# A minibinder against an actinomycete octanoyltransferase

The target was an octanoyltransferase from Actinomycetes.

Target sequence: MRERPLVLIKDDLVDYEKAMERMEGLVEERQNDERPDTLWLLSHPAVFTVTKRTLQSHLPSPSFGIPVVQTGRGGQLTYHGPGQLVGYLIVKLRTGEGVVDYIREVELRLVEALGTLGVPAERRDTPPGSELLTGVWTKDTVRKIVSVGMRASRSVTSHGFALNVDGDLSPWELAIPCGMPDVDMTSVAREIGQTSMDEARLAVARAFEAS

Starting binder: SQAIFEDVVKQFYKFMKDFNEKYGDNLDQSAIKLFQKQFNELFDKVKKQYPQLGLNEDDRQFGLDNLQYLLENDPDFDEDDVRDIIKLLFERLQ

Structure prediction before any mutation:
Amino acid sequence: MRERPLVLIKDDLVDYEKAMERMEGLVEERQNDERPDTLWLLSHPAVFTVTKRTLQSHLPSPSFGIPVVQTGRGGQLTYHGPGQLVGYLIVKLRTGEGVVDYIREVELRLVEALGTLGVPAERRDTPPGSELLTGVWTKDTVRKIVSVGMRASRSVTSHGFALNVDGDLSPWELAIPCGMPDVDMTSVAREIGQTSMDEARLAVARAFEAS
Amino acid sequence: SQAIFEDVVKQFYKFMKDFNEKYGDNLDQSAIKLFQKQFNELFDKVKKQYPQLGLNEDDRQFGLDNLQYLLENDPDFDEDDVRDIIKLLFERLQ
Repeated sequence: MRERPLVLIKDDLVDYEKAMERMEGLVEERQNDERPDTLWLLSHPAVFTVTKRTLQSHLPSPSFGIPVVQTGRGGQLTYHGPGQLVGYLIVKLRTGEGVVDYIREVELRLVEALGTLGVPAERRDTPPGSELLTGVWTKDTVRKIVSVGMRASRSVTSHGFALNVDGDLSPWELAIPCGMPDVDMTSVAREIGQTSMDEARLAVARAFEAS
Repeated sequence: SQAIFEDVVKQFYKFMKDFNEKYGDNLDQSAIKLFQKQFNELFDKVKKQYPQLGLNEDDRQFGLDNLQYLLENDPDFDEDDVRDIIKLLFERLQ
């Protein structure tokens, strides 16, 4: 993988809509070359995020008490919550580099981070004739452990990835995430037993060369 | 040249807009297969129309991936979104 050092920002739980406001500001600064390429590691209180492609029938029942927020990222419905490590990537794409190229780089760096955590993982090629497959799965057992969705505007990315570390996975059963009702979701803790958010943050930061 | 670039943008934008209008409400697997087939037909047409561009199979894959991602993830895309992708494609040409 080519070198791409990132400046690291870290937070704990950040309200989703407040995080989106800050992310818009970071994107504008990067578009104006006023900040370096940045990785922002954080988590969110429980929230479902939807996109313009999300079908109404895929939404969770309102009675579950988890808010649903519309987002500008790519992809389908997803879930964020405590124990999930979110990484927002504010990166200026290189000449001739498309957002899909960078998504593939992100997937590989997360495979490396998961390897450091003791979880054998892989990215998956999009099967011919299928929608673009993004994310990271466990090897052999094929459980999804990282969700990836990004946008680019004026060559600067926004959004990024969500790595399931040790949080409650049951919200994933309340909706049809990613448009894929058969996806088996997992976490680092489910795969190897004990882990911590701090270990995950360190492994991810190292794999992205973020400091 | 700039005239070729603008023509290629217009052809791919028309394809993307027309496809999204017809199939965008339900991008199931058959729609995605059709998108890829029609993309490849258009790419072959442009490759024949402008052989001086030297478009190759890596360029085909780049265009397909990024335009398909745009279709799947930004249903309100406009001509400038397509132009940005075609600009990246042209930047990859020698």

All structures and binding outcomes described here are computed predictions, with no experimental measurement behind them.

## Round 1: Asp59His and Asp84Glu

The Asp59His, Asp84Glu variant's predicted affinity rose above that of the starting binder. Position 59, on binder helix 3, made no lasting target contact before or after. On helix 4, Asp84 had also been unengaged, but the longer glutamate hydrogen-bonded to the backbone and side chain of target Ser155. Binder Arg92 gained a salt bridge to target Asp101, and binder Gln36 a hydrogen bond to the backbone of target Ser130. Extra reach at position 84 was a plausible cause, although neither mutation was tested alone. This variant became the working design.

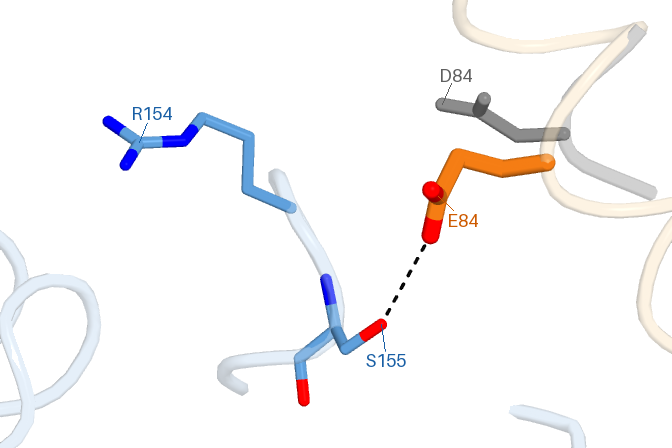
Asp84Glu beside target Arg154 and Ser155, with the old side chain in gray, the new one in orange and target residues in blue. Dashes in these pictures mark polar contacts in a single prediction; only those that persist from model to model count as bonds in the text.

## Round 2: Lys33Leu

With Lys33Leu, the binder was predicted to hold the target about as tightly as before. On helix 2, leucine rested against target Gly129 just as lysine had, suggesting that this contact needed no charge. Binder Ile32 picked up Gly129, while Gln36 lost touch with that loop. The mutation was not kept.

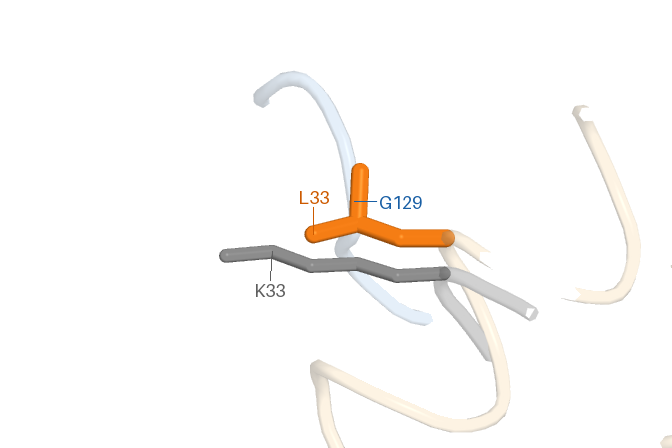
Lys33Leu beside target Gly129.

## Round 3: Lys33Arg and Asp65Ala

Here Lys33Arg and Asp65Ala kept predicted binding steady. Arginine preserved the contact with target Gly129, and on helix 3 alanine lay against target Val100, as aspartate had. A carboxylate offers little to a nonpolar valine, which may be why it seemed dispensable. The working design stayed as it was.

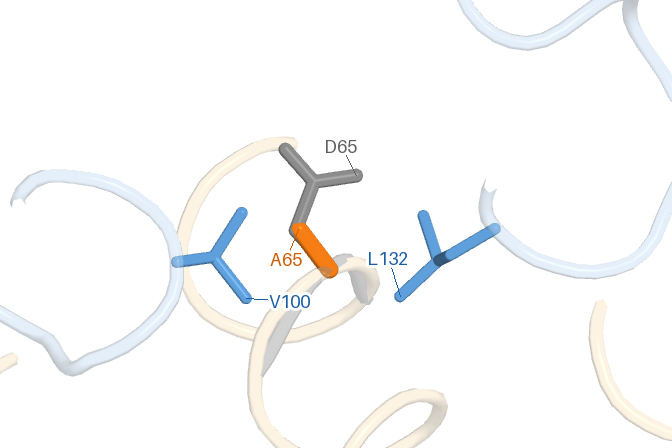
Asp65Ala with target Val100 and Leu132.

## Round 4: Asn66Trp and Asp74Asn

The Asn66Trp and Asp74Asn changes severely hurt predicted binding. Asn66, on helix 3, had hydrogen-bonded to the backbone of target Val99 and Val100, and Asp74, in the following loop, had formed a salt bridge with target Arg151. The variant could not be placed reliably on the target, so its contacts were unknown. A bulky indole may not have fitted against that backbone, and a neutral amide could not sustain a salt bridge, but the effects could not be separated. Both were discarded.

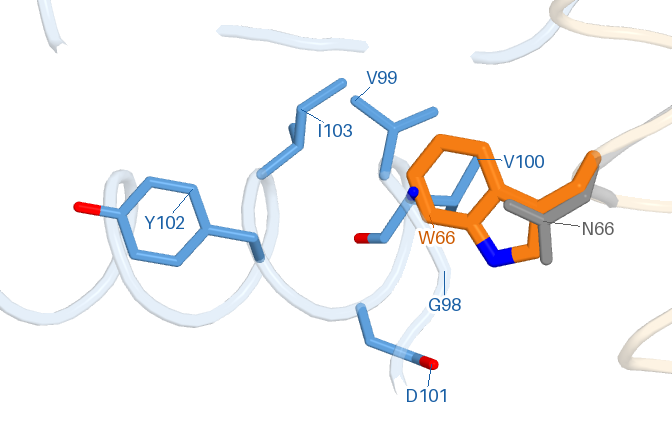
Asn66Trp, with the variant laid onto the earlier design's pose, beside target residues Gly98 through Ile103.

## Round 5: Phe62Leu

The next mutation was Phe62Leu, and the predicted outcome was a decline in binding. The phenylalanine on helix 3 had lain against target Gly98, whereas leucine only grazed target Asp101. Glycine leaves the backbone exposed, and a flat ring probably covered it better than a shorter, branched side chain. Phe62 was retained.

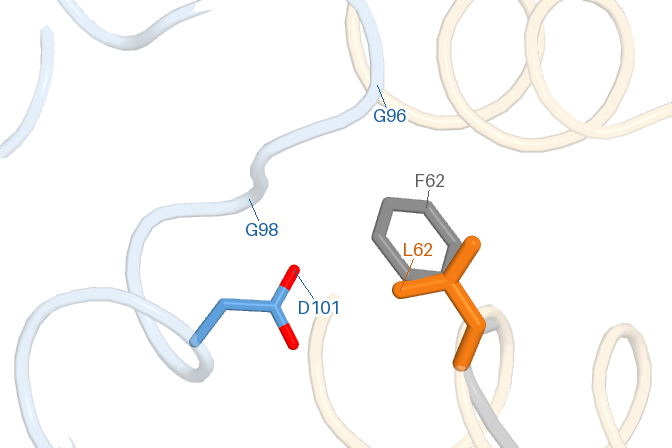
Phe62Leu with target Gly96, Gly98 and Asp101.

## Round 6: Glu72Lys

The Glu72Lys variant's computed affinity sank below that of the working design. Glu72, on helix 3, had touched target Glu131 and hydrogen-bonded to the backbone of target Leu132. Lysine gave up that bond but formed a salt bridge with Glu131 and contacted target Arg53 and Gln76. Meanwhile, binder Gln68 lost its hold on target Ser130 and Leu132. The attractive charge pair apparently did not make up for the disturbance along this loop, and the mutation was dropped.

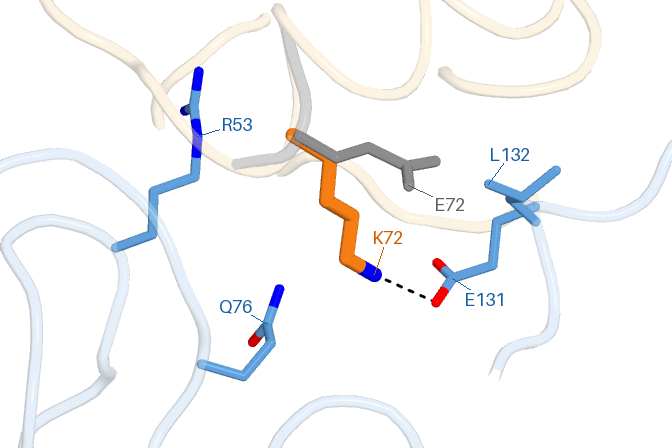
Glu72Lys among target Arg53, Gln76, Glu131 and Leu132.

## Round 7: Leu71Lys

Put simply, Leu71Lys left the predicted grip on the target about the same. The backbone of Leu71, on helix 3, had hydrogen-bonded to target Arg53, while lysine made no persistent contact. Binder Asn20 and Gly24 also lost their bonds to Arg53, so this network seemed to contribute little on balance. The mutation was not adopted.

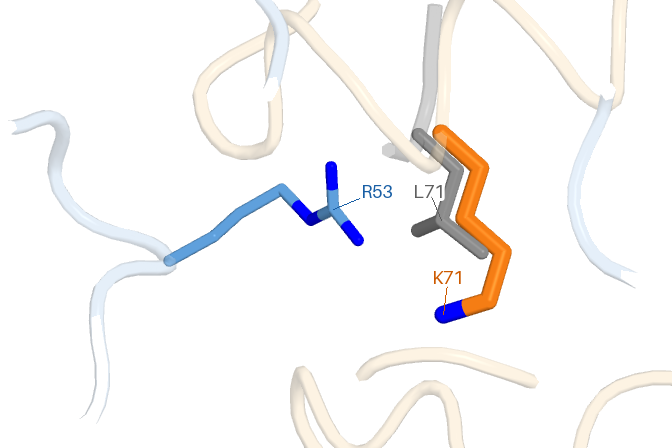
Leu71Lys beside target Arg53.

## Round 8: Tyr69Lys and Glu72Gln

Here Tyr69Lys and Glu72Gln sharply lowered predicted binding. Tyr69, on helix 3, had nestled among target Val99, Val100, Ile103, Leu132 and Met150, hydrogen-bonding to the Met150 backbone. Lysine made no stable contact, and the binder took a different pose, with Gln72 now bonded to the backbone of target Val99 and Val100. A charged amine is poorly suited to such a nonpolar pocket, making position 69 the likelier cause, though it was not isolated. Neither mutation was kept.

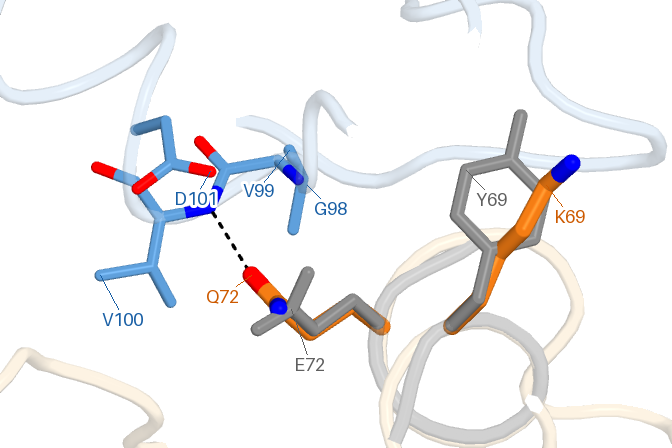
Glu72Gln and Tyr69Lys, with the old binder laid onto the new pose, near target Gly98, Val99, Val100 and Asp101.

## Round 9: Leu88Ala

The Leu88Ala change helped predicted binding. Leucine on helix 4 had pressed against target Gly96 and Glu97. Alanine touched only Gly96, and binder Phe62 gained contact with Glu97. The smaller side chain may have let this target loop settle against the ring, although the contacts did not fully explain the gain: binder Gln36 lost its bond to target Ser130, and Tyr69 its packing against target Met150. Ala88 joined the working design.

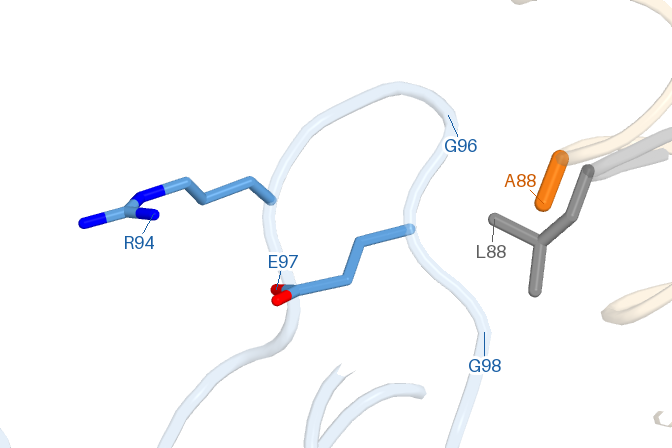
Leu88Ala with target Arg94, Gly96, Glu97 and Gly98.

## Round 10: Asp76Glu

Asp76Glu was introduced next, with no appreciable change in predicted binding. In the loop after helix 3, either acid formed a salt bridge with target Lys52, whose flexible side chain presumably accommodated both lengths. Glutamate's added packing against the lysine brought no clear benefit, and Asp76 remained.

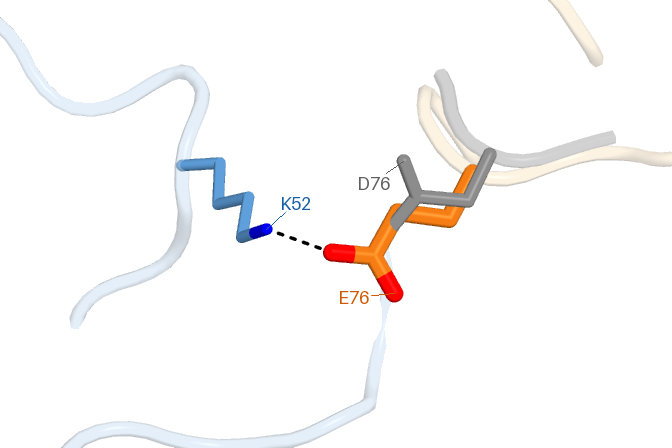
Asp76Glu beside target Lys52.

## Round 11: Glu72Trp

The Glu72Trp variant's predicted affinity stayed level with that of the working design. Tryptophan kept the main-chain bond to target Arg53 and the packing against target Glu131, but lost the bond to the Leu132 backbone. That bond therefore seemed dispensable. Lysine's earlier penalty may instead have reflected its positive charge near Arg53, or the loss of binder Gln68's bond to target Ser130, which survived here. Tryptophan was not carried forward.

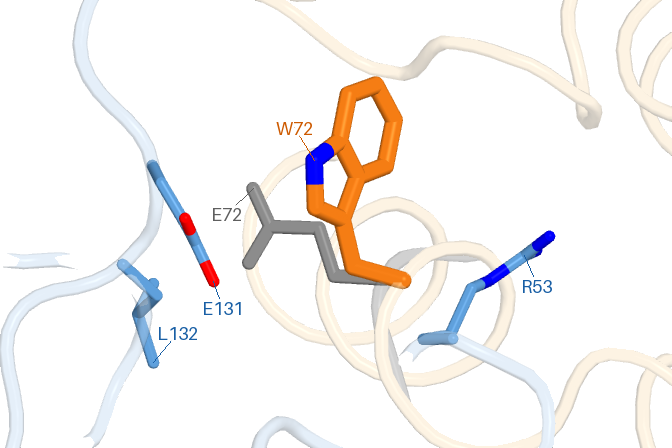
Glu72Trp with target Arg53, Glu131 and Leu132.

## Round 12: Lys33Glu and Arg92Glu

Together, Lys33Glu and Arg92Glu made the modelled binder stick less tightly. Glu33 still met target Gly129. On helix 4, however, Arg92 had hydrogen-bonded to the backbone of target Gly96 and paired with target Asp101, whereas glutamate merely brushed Gly96. Replacing a salt bridge with like charges was the more probable cause, although the mutations were only tested together. Both were rejected.

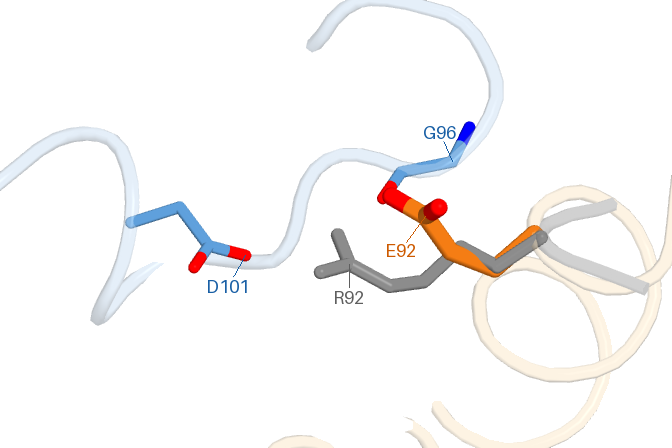
Arg92Glu with target Gly96 and Asp101.

## Round 13: Lys33Arg

On its own, Lys33Arg kept computed binding steady. Arginine lay against target Gly129, like every residue tried there, suggesting a contact with little chemical preference. The working design kept lysine.

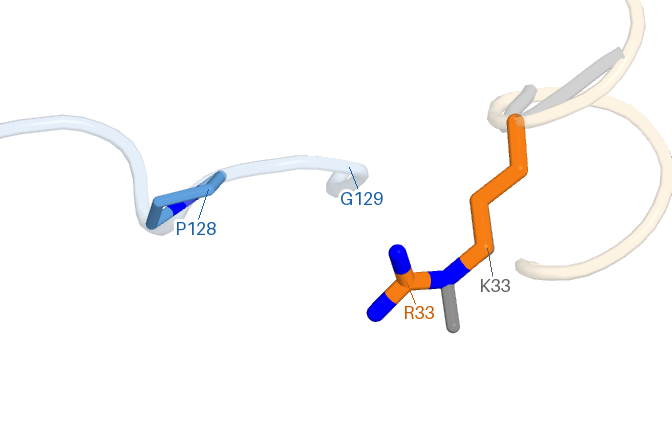
Lys33Arg beside target Pro128 and Gly129.

## Round 14: Asn66Asp and Glu84His

The Asn66Asp and Glu84His changes were neutral for predicted binding. Aspartate, similar in size to asparagine, preserved the hydrogen bonds to the backbone of target Val99 and Val100. Histidine stayed against target Arg154 but lost glutamate's bonds to Ser155, so those appeared nonessential, unless Asp66 compensated. Neither was adopted.

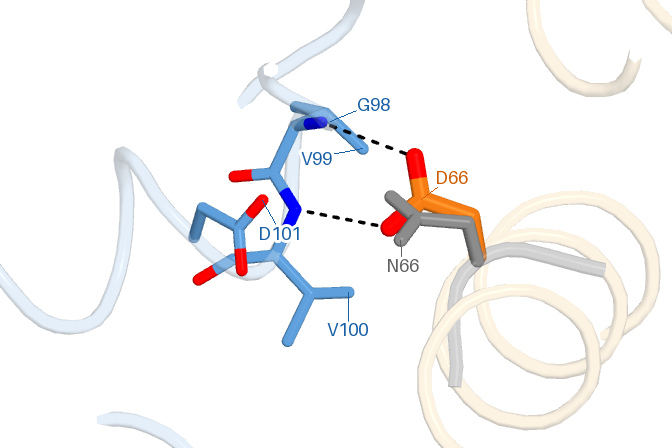
Asn66Asp with target Gly98, Val99, Val100 and Asp101.

## Round 15: Asp76Thr and Glu84Met

Asp76Thr was combined with Glu84Met, and the predicted outcome was essentially no change. Threonine touched target Lys52 without a salt bridge, while methionine traded hydrogen bonding for packing along target Ala152, Arg154 and Ser155. The new packing may have offset the lost polar contacts, or those contacts may have mattered little. The working design was unchanged.

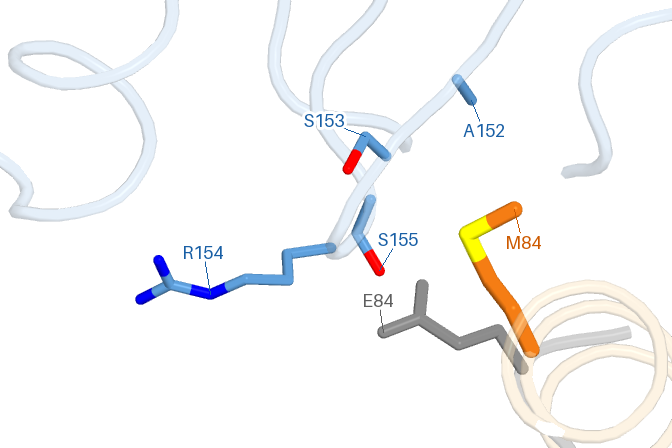
Glu84Met alongside target Ala152, Ser153, Arg154 and Ser155.

## Round 16: Gly24Asn and Lys33Arg

The Gly24Asn, Lys33Arg variant's expected affinity matched that of the working design. Position 24, in the loop after helix 1, bonded to target Arg53 through its main chain, which asparagine could offer just as glycine had. Arg33 again touched target Gly129. The pair was set aside.

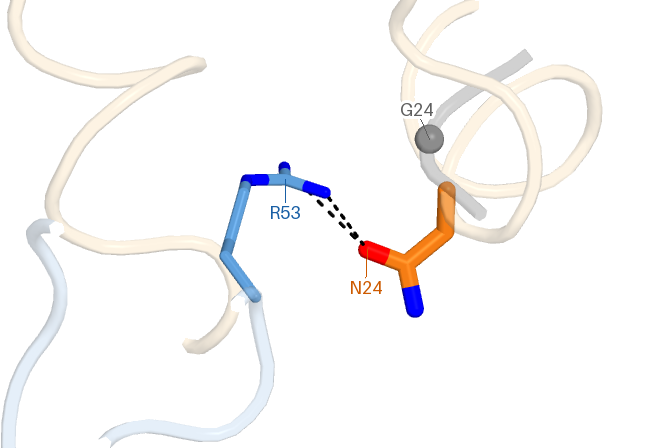
Gly24Asn beside target Arg53.

## Round 17: Asn73Lys

With Asn73Lys, the binder was predicted to stick much as before. Asn73, at the end of helix 3, had rested on target Gly74 and hydrogen-bonded to the backbone of target Gly75. Lysine only skimmed that loop, and the contacts did not show why the loss cost so little. Asn73 was retained.

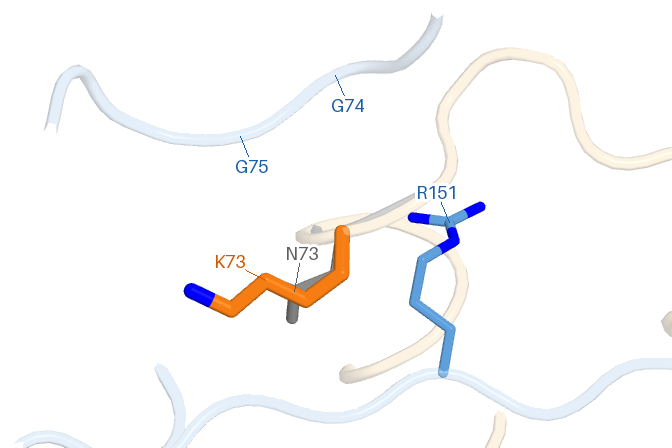
Asn73Lys with target Gly74, Gly75 and Arg151.

## Round 18: Tyr69Gly and Glu84Val

Here Tyr69Gly and Glu84Val greatly lowered predicted binding. Glycine vacated the tyrosine's pocket, lost the bond to target Met150 and scarcely reached target Leu132. The short valine had only glancing contact with target Ser155. Since position 84 had tolerated other residues, the missing ring probably mattered more, and glycine may also have loosened helix 3, but neither mutation was isolated. Both were discarded.

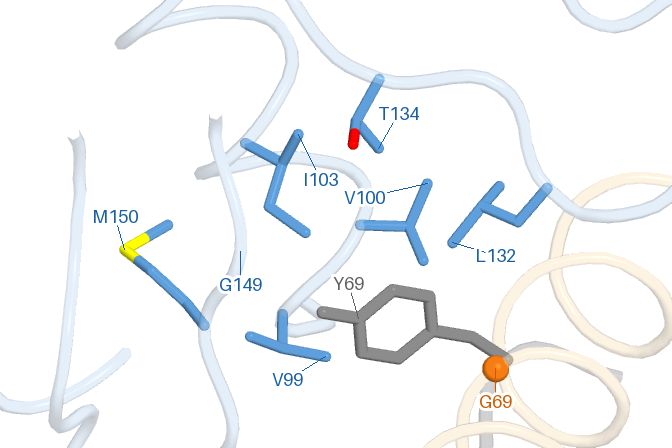
Tyr69Gly among target Val99, Val100, Ile103, Leu132, Thr134, Gly149 and Met150.

## The final design

The best design overall came from round 9 and carried Asp59His, Asp84Glu and Leu88Ala. It was predicted to bind far better than the starting binder, with a confidently modelled interface.

Final binder: SQAIFEDVVKQFYKFMKDFNEKYGDNLDQSAIKLFQKQFNELFDKVKKQYPQLGLNEDHRQFGLDNLQYLLENDPDFDEDDVREIIKALFERLQ

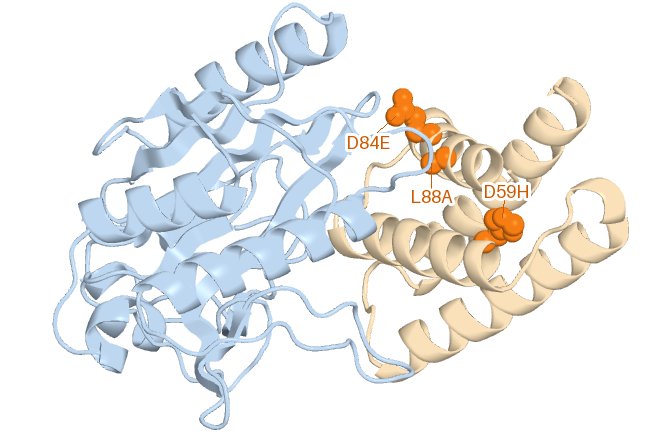
The whole final complex, with the target in pale blue, the binder in pale orange and side chains that differ from the start as orange spheres.

## What this target wants from a binder

The predictions favored an interface built on binder helix 3. Tyr69 filled the nonpolar pocket around target Val99, Val100, Ile103 and Leu132 while bonding to the Met150 backbone, and Phe62 laid an aromatic ring over target Gly98. Position 66 suited a small hydrogen-bond acceptor, asparagine or aspartate. On helix 4, the predictions favored a small residue at 88, probably arginine at 92 opposite target Asp101, and perhaps a side chain at 84 long enough to reach target Arg154 and Ser155. Binder Asp74, opposite target Arg151, seemed worth preserving, though it was never changed alone.

Binder positions 24, 33, 65, 71, 73 and 76 tolerated substitution. The predictions disfavored leucine at 62 and lysine at 72 and, on the evidence of paired mutations, loss of the ring at 69, bulk at 66 and an acid at 92.